# Side-chain replacements in an antibody Fv against a putative anti-sigma-factor antagonist

The target was a protein of the putative anti-sigma-factor antagonist family, from Alphaproteobacteria.

Target sequence: MSITLSVQSAGNVATVVVRGALTSDTQTAFKQQVEPVLSNPSVSKIKLDFSGLQSIEAASSGMLMFLSATAKSKNKSLGVSNANQQVLAVMHKANLGKVLEIA

Starting Fv, numbered sequentially along each chain: VH: QVQLVQSGAEVKKPGSSVKVSCKASGYISSLELINWVRQAPGQGLEWMGWIFLAFGFTYYNPKFKGRVTITADKSTSTAYMELSSLRSEDTAVYYCARGNLGDDDFYWGQGTTVTVSS VL: DIVMTQSPDSLAVSLGERATINCRSSQSLLDSFGYNDLEWYQQKPGQPPKLLIYKASNRASGVPDRFSGSGSGTDFTLTISSLQAEDVAVYYCFHDGPFTLTFGGGTKVEIK

Here is the predicted structure of the unmutated complex.
């Protein structure tokens, strides 16, 4: 299983469309593909579009917390939209609603 | 059963550093966060920072940025907090507090008294 | 940054009477799932804090029924319905926020 990201920018908002699965095997590739968006000085808001994300392992939910902390340190917000029922259940159990804007 | 045991009391001179350890017994999950909180005499609780044990990621209260370093050694299940350039107002009890991502409570260490005096 | 303001700073209550402690945050504490990320802690001298209430209104395991939490958004209340001698302590509201842990200033509860 792989993970791929495509980035769409509109002003200071970057929408990152995520496809595949977030697992212990894919989380490094996920982090590496998000890092350029986090480092972009023109971006102040990052929206992760999970419409193509089929699943997330519970152990990988910490990667989302890490990315949210990194965004905060760079004065950016990080949110998630269009997560499916399985992904939302994992995010709910990990209390990620306190660190992510979830829609 | 997880227990947190902290290192013993320290007396330090101004301008020096202190490094407090916090050893966890039992299983350490990939979701573990170790927080450091201090309490000066007669004062409230003040959060200093955390480390996300599985990834080694840290986040610091901006008040302490530049003076606090939080580290961990997974092989010994021990977290460390080092506070540099000590001043008399750093005299406090320092607590570590463990919680997994998603937990509603923390397991607290017993506290480590640090006294900064000449 | 979120500021947590407790009132009163101290409170003297007769045994068996109700104690009420208020906490106000500078911003809403509702998270993306609609939970109020507010907790109440009890701290006795020489001890670490002990969790009483989480998510504004849920009692932690082993906490007596006389403790209850209420409120939402920015205004929260801890109530001790019938004060007992062992309830003499300092009480803190606490926000486990999106990267920072923010404590209220504390409320000292004493027997009148």

All structures and binding effects here were computed, not measured, and experiments might show otherwise.

Round 1. In the heavy-chain p.Phe52Arg/light-chain p.Ser32Asp variant, predicted recognition of the target was far poorer than in the starting design, which remained the reference. Heavy-chain Phe52 (CDR-H2) had rested against target Gly62, while light-chain Ser32 (CDR-L1) had hydrogen-bonded to the backbone of target Gly97 and Leu100. The variant could not be placed reliably. Burying either new charge may have been costly, but their effects were not separated.

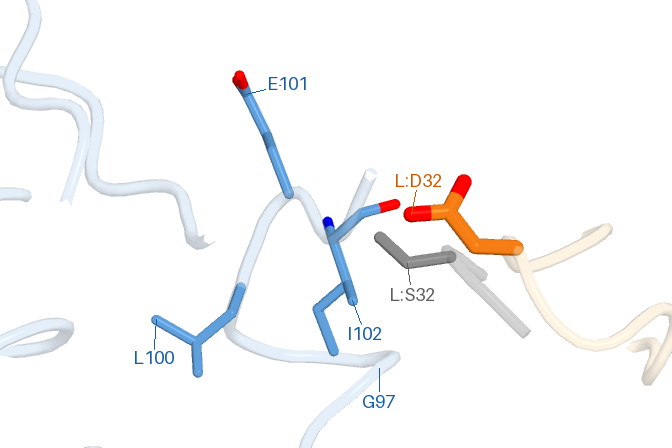
Light-chain p.Ser32Asp overlaid on the reference pose, with the old side chain gray, the new one orange, and target Gly97, Leu100 and Ile102 blue. Each close-up shows one of several predicted models, with close polar atoms joined by dashes; the text goes by what most predictions agree on, which may be fewer bonds.

Round 2. Once light-chain p.Lys55Ser was introduced, the binder was predicted to hold the target more loosely. This CDR-L2 lysine had hydrogen-bonded to target Asn95. Serine was probably too short to reach it, although the variant's binding geometry was uncertain.

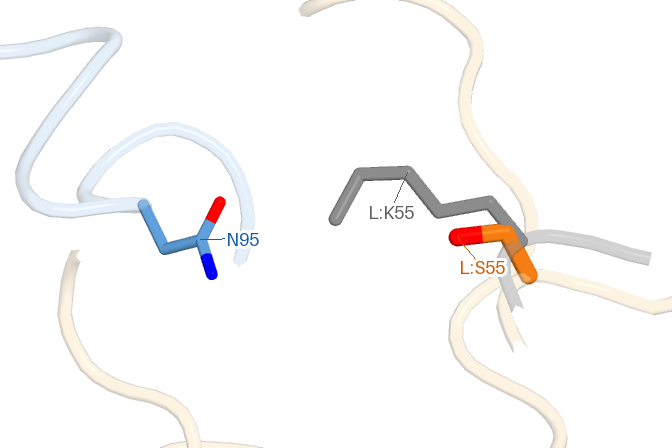
Light-chain p.Lys55Ser beside target Asn95.

Round 3. For light-chain p.Phe33Tyr, the predicted outcome was a loss of affinity. In CDR-L1, Phe33 had nestled among target Met91, His92, Gly97 and Ile102. No dependable complex emerged, but the added hydroxyl may have lacked room or a partner in this largely nonpolar site.

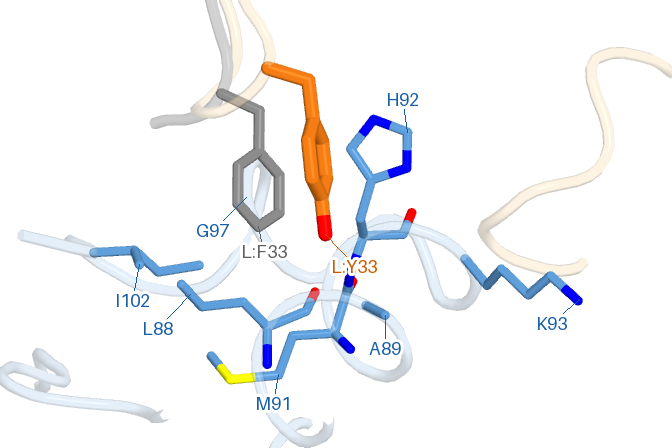
Light-chain p.Phe33Tyr overlaid on the reference pose, with target Met91, His92, Gly97 and Ile102.

Round 4. Per the model, heavy-chain p.Phe57Asp/light-chain p.Asp31Asn probably lowered affinity sharply. Heavy-chain Phe57 (CDR-H2) had lain against target Phe66, and light-chain Asp31 (CDR-L1) against target Gly97 and Lys98. The new contacts were unresolved. Losing an aromatic pairing, a negative charge near the lysine, or both could have been responsible.

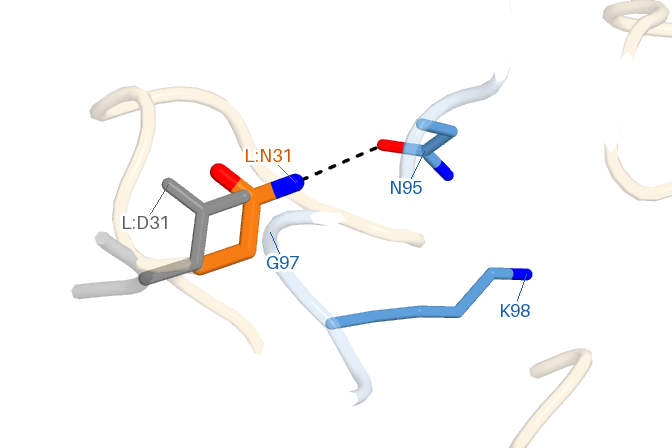
Light-chain p.Asp31Asn with target Asn95, Gly97 and Lys98.

Round 5. In the heavy-chain p.Leu101Ile variant, predicted recognition was essentially intact. This CDR-H3 leucine had touched target Met65, and isoleucine kept that contact while also reaching target Ala94. Either aliphatic shape apparently suited the patch, and the reference kept leucine.

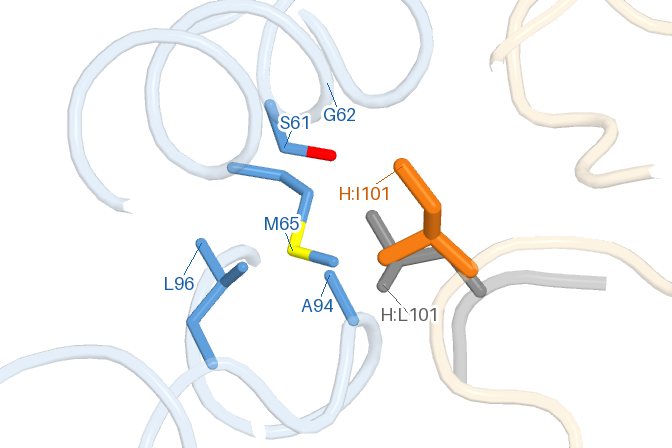
Heavy-chain p.Leu101Ile with target Met65, Ala94 and Leu96.

Round 6. With light-chain p.Asp31Gln in place, the binder was expected to bind more loosely. Aspartate had sat against target Gly97 and Lys98, whereas glutamine could not be located with confidence. Like asparagine in round 4, it removed a negative charge, suggesting that attraction to the lysine mattered.

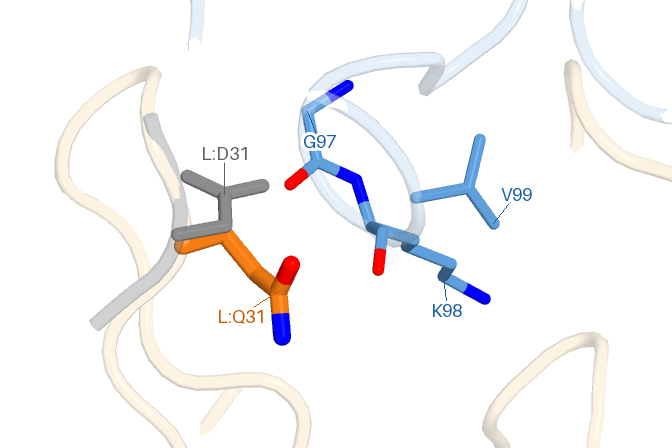
Light-chain p.Asp31Gln with target Gly97, Lys98 and Val99.

Round 7. For light-chain p.Phe33Gly/p.Asp37Phe, the computed outcome was a large loss of affinity. These CDR-L1 replacements removed the ring beside target Met91 and His92 and put a bulky, uncharged group where aspartate had met target Lys98. Either could have done the damage, and the model gave no trustworthy arrangement to examine.

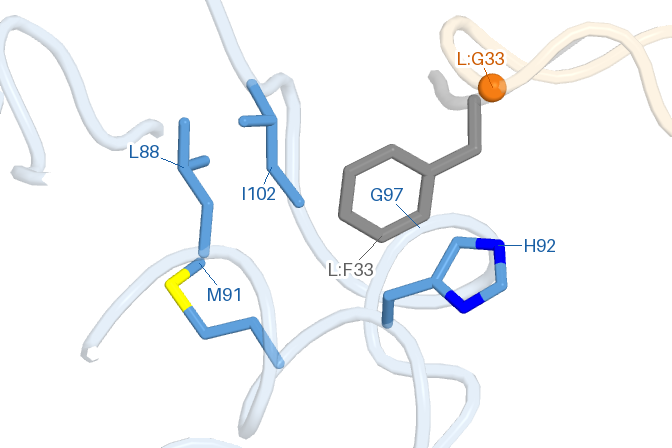
Light-chain p.Phe33Gly overlaid on the reference pose, with target Met91, His92 and Ile102.

Round 8. According to the model, light-chain p.Phe33Pro probably reduced affinity greatly. How this variant sat on the target was unclear. Proline presumably could not cover the surface between target Met91 and Ile102 as phenylalanine had, and its constrained backbone may also have disturbed neighbouring light-chain Ser32.

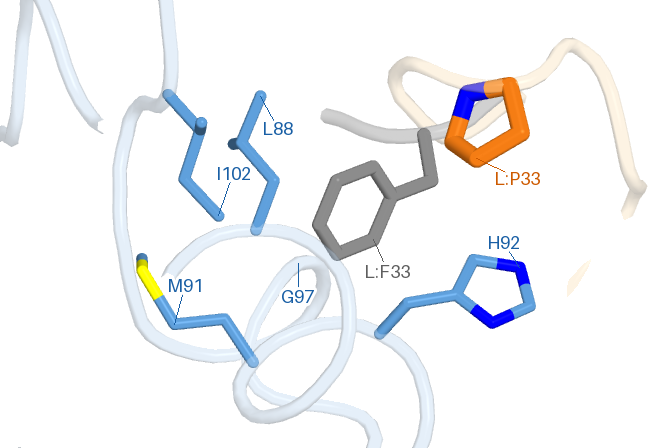
Light-chain p.Phe33Pro overlaid on the reference pose, with target Met91, Gly97 and Ile102.

Round 9. In the light-chain p.Phe33Ile variant, modelled recognition was poorer, so the starting design was still the reference. The new contacts could not be assigned. Since isoleucine is also nonpolar, the site around target Met91 and His92 seemed to prefer the particular shape of a flat, unsubstituted ring.

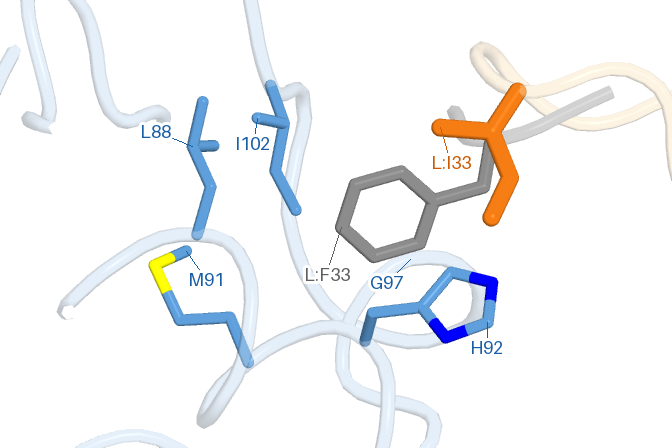
Light-chain p.Phe33Ile overlaid on the reference pose, with target Leu88, Met91, His92 and Ile102.

Round 10. Once heavy-chain p.Phe55Tyr/p.Gly99Val was introduced, the binder was predicted to bind far more tightly, and this variant became the reference. In CDR-H2, Tyr55 kept phenylalanine's contacts with target Gly62 and Met63, reached target Phe66, and hydrogen-bonded to the Met63 backbone. Heavy-chain Phe52 and Phe57 gained contacts with target Phe66 and Thr70, respectively, while light-chain Ser32 lost a hydrogen bond to target Gly97. The hydroxyl plausibly anchored the aromatic loop against the target helix. Neither glycine nor valine at heavy-chain position 99 (CDR-H3) touched the target consistently, but valine may have steadied its own loop, so the gain could be credited only to the pair.

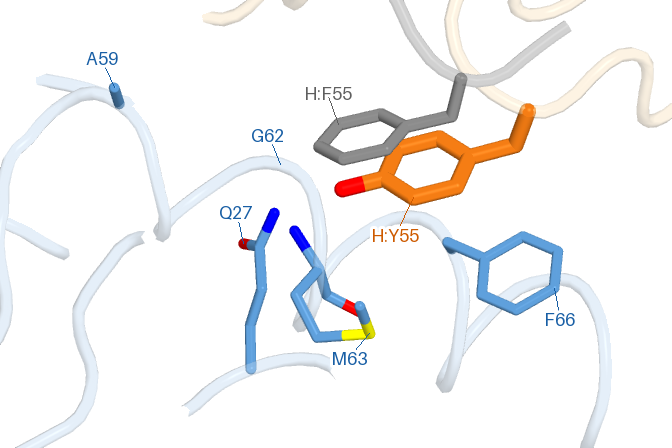
Heavy-chain p.Phe55Tyr with target Gly62, Met63 and Phe66.

Round 11. For light-chain p.Asp37Glu, the predicted outcome was a gain of affinity, and the replacement was carried forward. Both acids lay against target Lys98. Nearby, light-chain Asp31 regained contact with that lysine, and light-chain Ser32 lost a hydrogen bond to the backbone of target Ile102. Glutamate's extra reach may have positioned its charge better, although the contacts did not establish this.

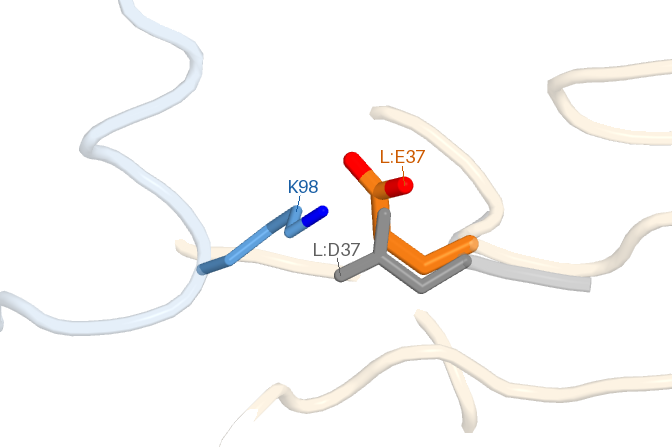
Light-chain p.Asp37Glu beside target Lys98.

Round 12. Per the model, heavy-chain p.Phe52Leu probably did little to affinity, and the reference kept phenylalanine. Leucine retained the ring's contacts with target Met65 and Phe66 but not Gly62. In possible compensation, heavy-chain Leu31 met target Gly62, and heavy-chain Ser30 hydrogen-bonded to the backbone of target Ala59 and Gly62.

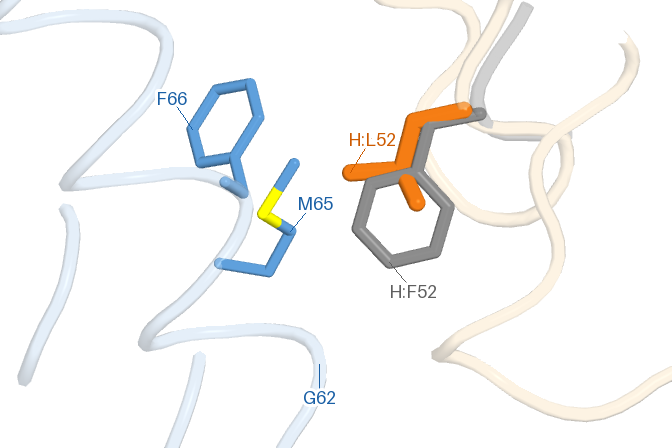
Heavy-chain p.Phe52Leu with target Gly62, Met65 and Phe66.

Round 13. In the light-chain p.Pro98Ile variant, predicted recognition was better, making it the new reference. At this CDR-L3 position, both residues touched target Met65, Lys98 and Val99. However, light-chain Glu37 now formed a salt bridge with target Lys98, while light-chain Asp31 lost touch with it. Isoleucine may have filled the nonpolar space more fully and helped orient the lysine toward the glutamate.

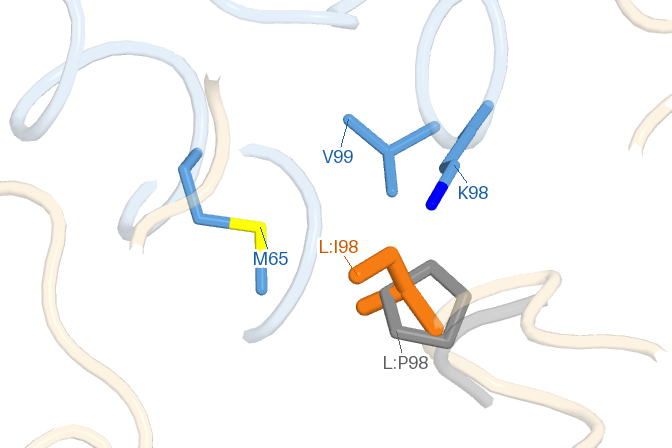
Light-chain p.Pro98Ile with target Met65, Lys98 and Val99.

Round 14. With heavy-chain p.Ser30Asn in place, the binder was expected to bind much as before, and the reference was unchanged. This CDR-H1 serine had only grazed target Ala59, and asparagine made no lasting contact, consistent with a peripheral position.

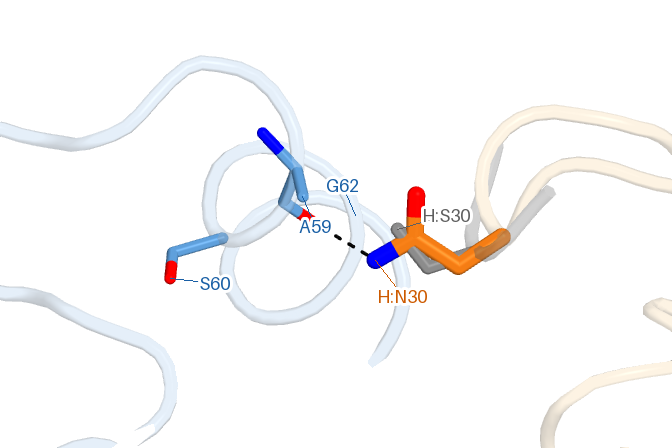
Heavy-chain p.Ser30Asn with target Ala59, Ser60 and Gly62.

Round 15. For heavy-chain p.Tyr55Pro, the predicted outcome was a large loss of affinity, so tyrosine stayed. Proline still touched target Phe66 but gave up target Gly62 and Met63, including the backbone hydrogen bond. Heavy-chain Phe57 also parted from target Thr70, suggesting that the loop had shifted as well as losing an aromatic ring.

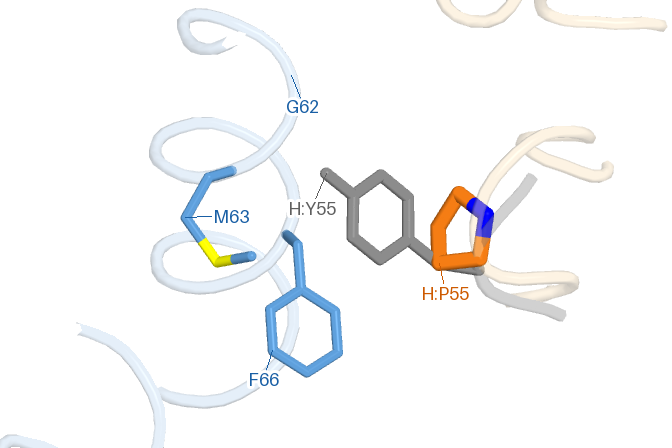
Heavy-chain p.Tyr55Pro with target Gly62, Met63 and Phe66.

The best design overall came from round 13 and carried heavy-chain p.Phe55Tyr/p.Gly99Val and light-chain p.Asp37Glu/p.Pro98Ile. It was predicted to bind far better than the starting Fv, through a confidently modelled interface.

Final sequence: VH: QVQLVQSGAEVKKPGSSVKVSCKASGYISSLELINWVRQAPGQGLEWMGWIFLAYGFTYYNPKFKGRVTITADKSTSTAYMELSSLRSEDTAVYYCARVNLGDDDFYWGQGTTVTVSS VL: DIVMTQSPDSLAVSLGERATINCRSSQSLLDSFGYNELEWYQQKPGQPPKLLIYKASNRASGVPDRFSGSGSGTDFTLTISSLQAEDVAVYYCFHDGIFTLTFGGGTKVEIK

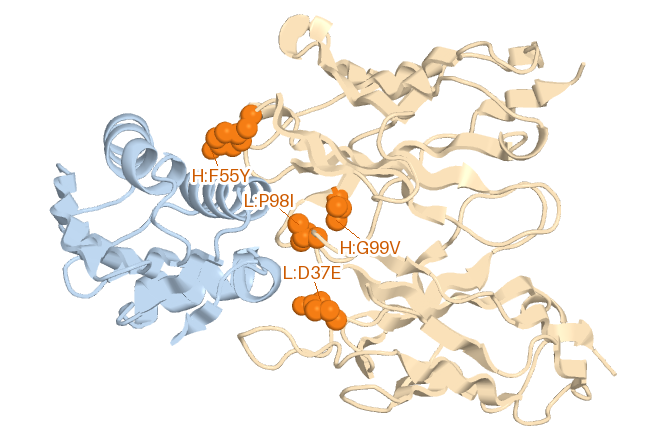
The final complex, with the target pale blue, the binder pale orange, and side chains that differ from the start as orange spheres.

Along the target helix from Gly62 to Thr70, the predictions favored aromatic and aliphatic side chains. Heavy-chain Tyr55, introduced together with Val99, supplied both a ring and a hydrogen bond, with heavy-chain Phe57 alongside. Heavy-chain Leu33 and Trp50, never varied, covered target Met65, where light-chain position 98 did better with isoleucine than proline. The heavy chain tolerated phenylalanine or leucine at 52, leucine or isoleucine at 101, and serine or asparagine at 30.

Around target Lys98, the predictions favored light-chain acids: glutamate at 37 and aspartate at 31, accompanied by the untested salt bridge from Asp96. They also favored light-chain Phe33 against target Met91 and His92, and light-chain Lys55 within reach of target Asn95, while the small light-chain Ser32 hydrogen-bonded to the target backbone. They disfavored proline at heavy-chain 55 and, in the light chain, every tested substitute for Phe33, neutralizing Asp31 and shortening Lys55 to serine. New charges at heavy-chain 52 or 57 or light-chain 32 also looked best avoided, although these were tried only in pairs of replacements.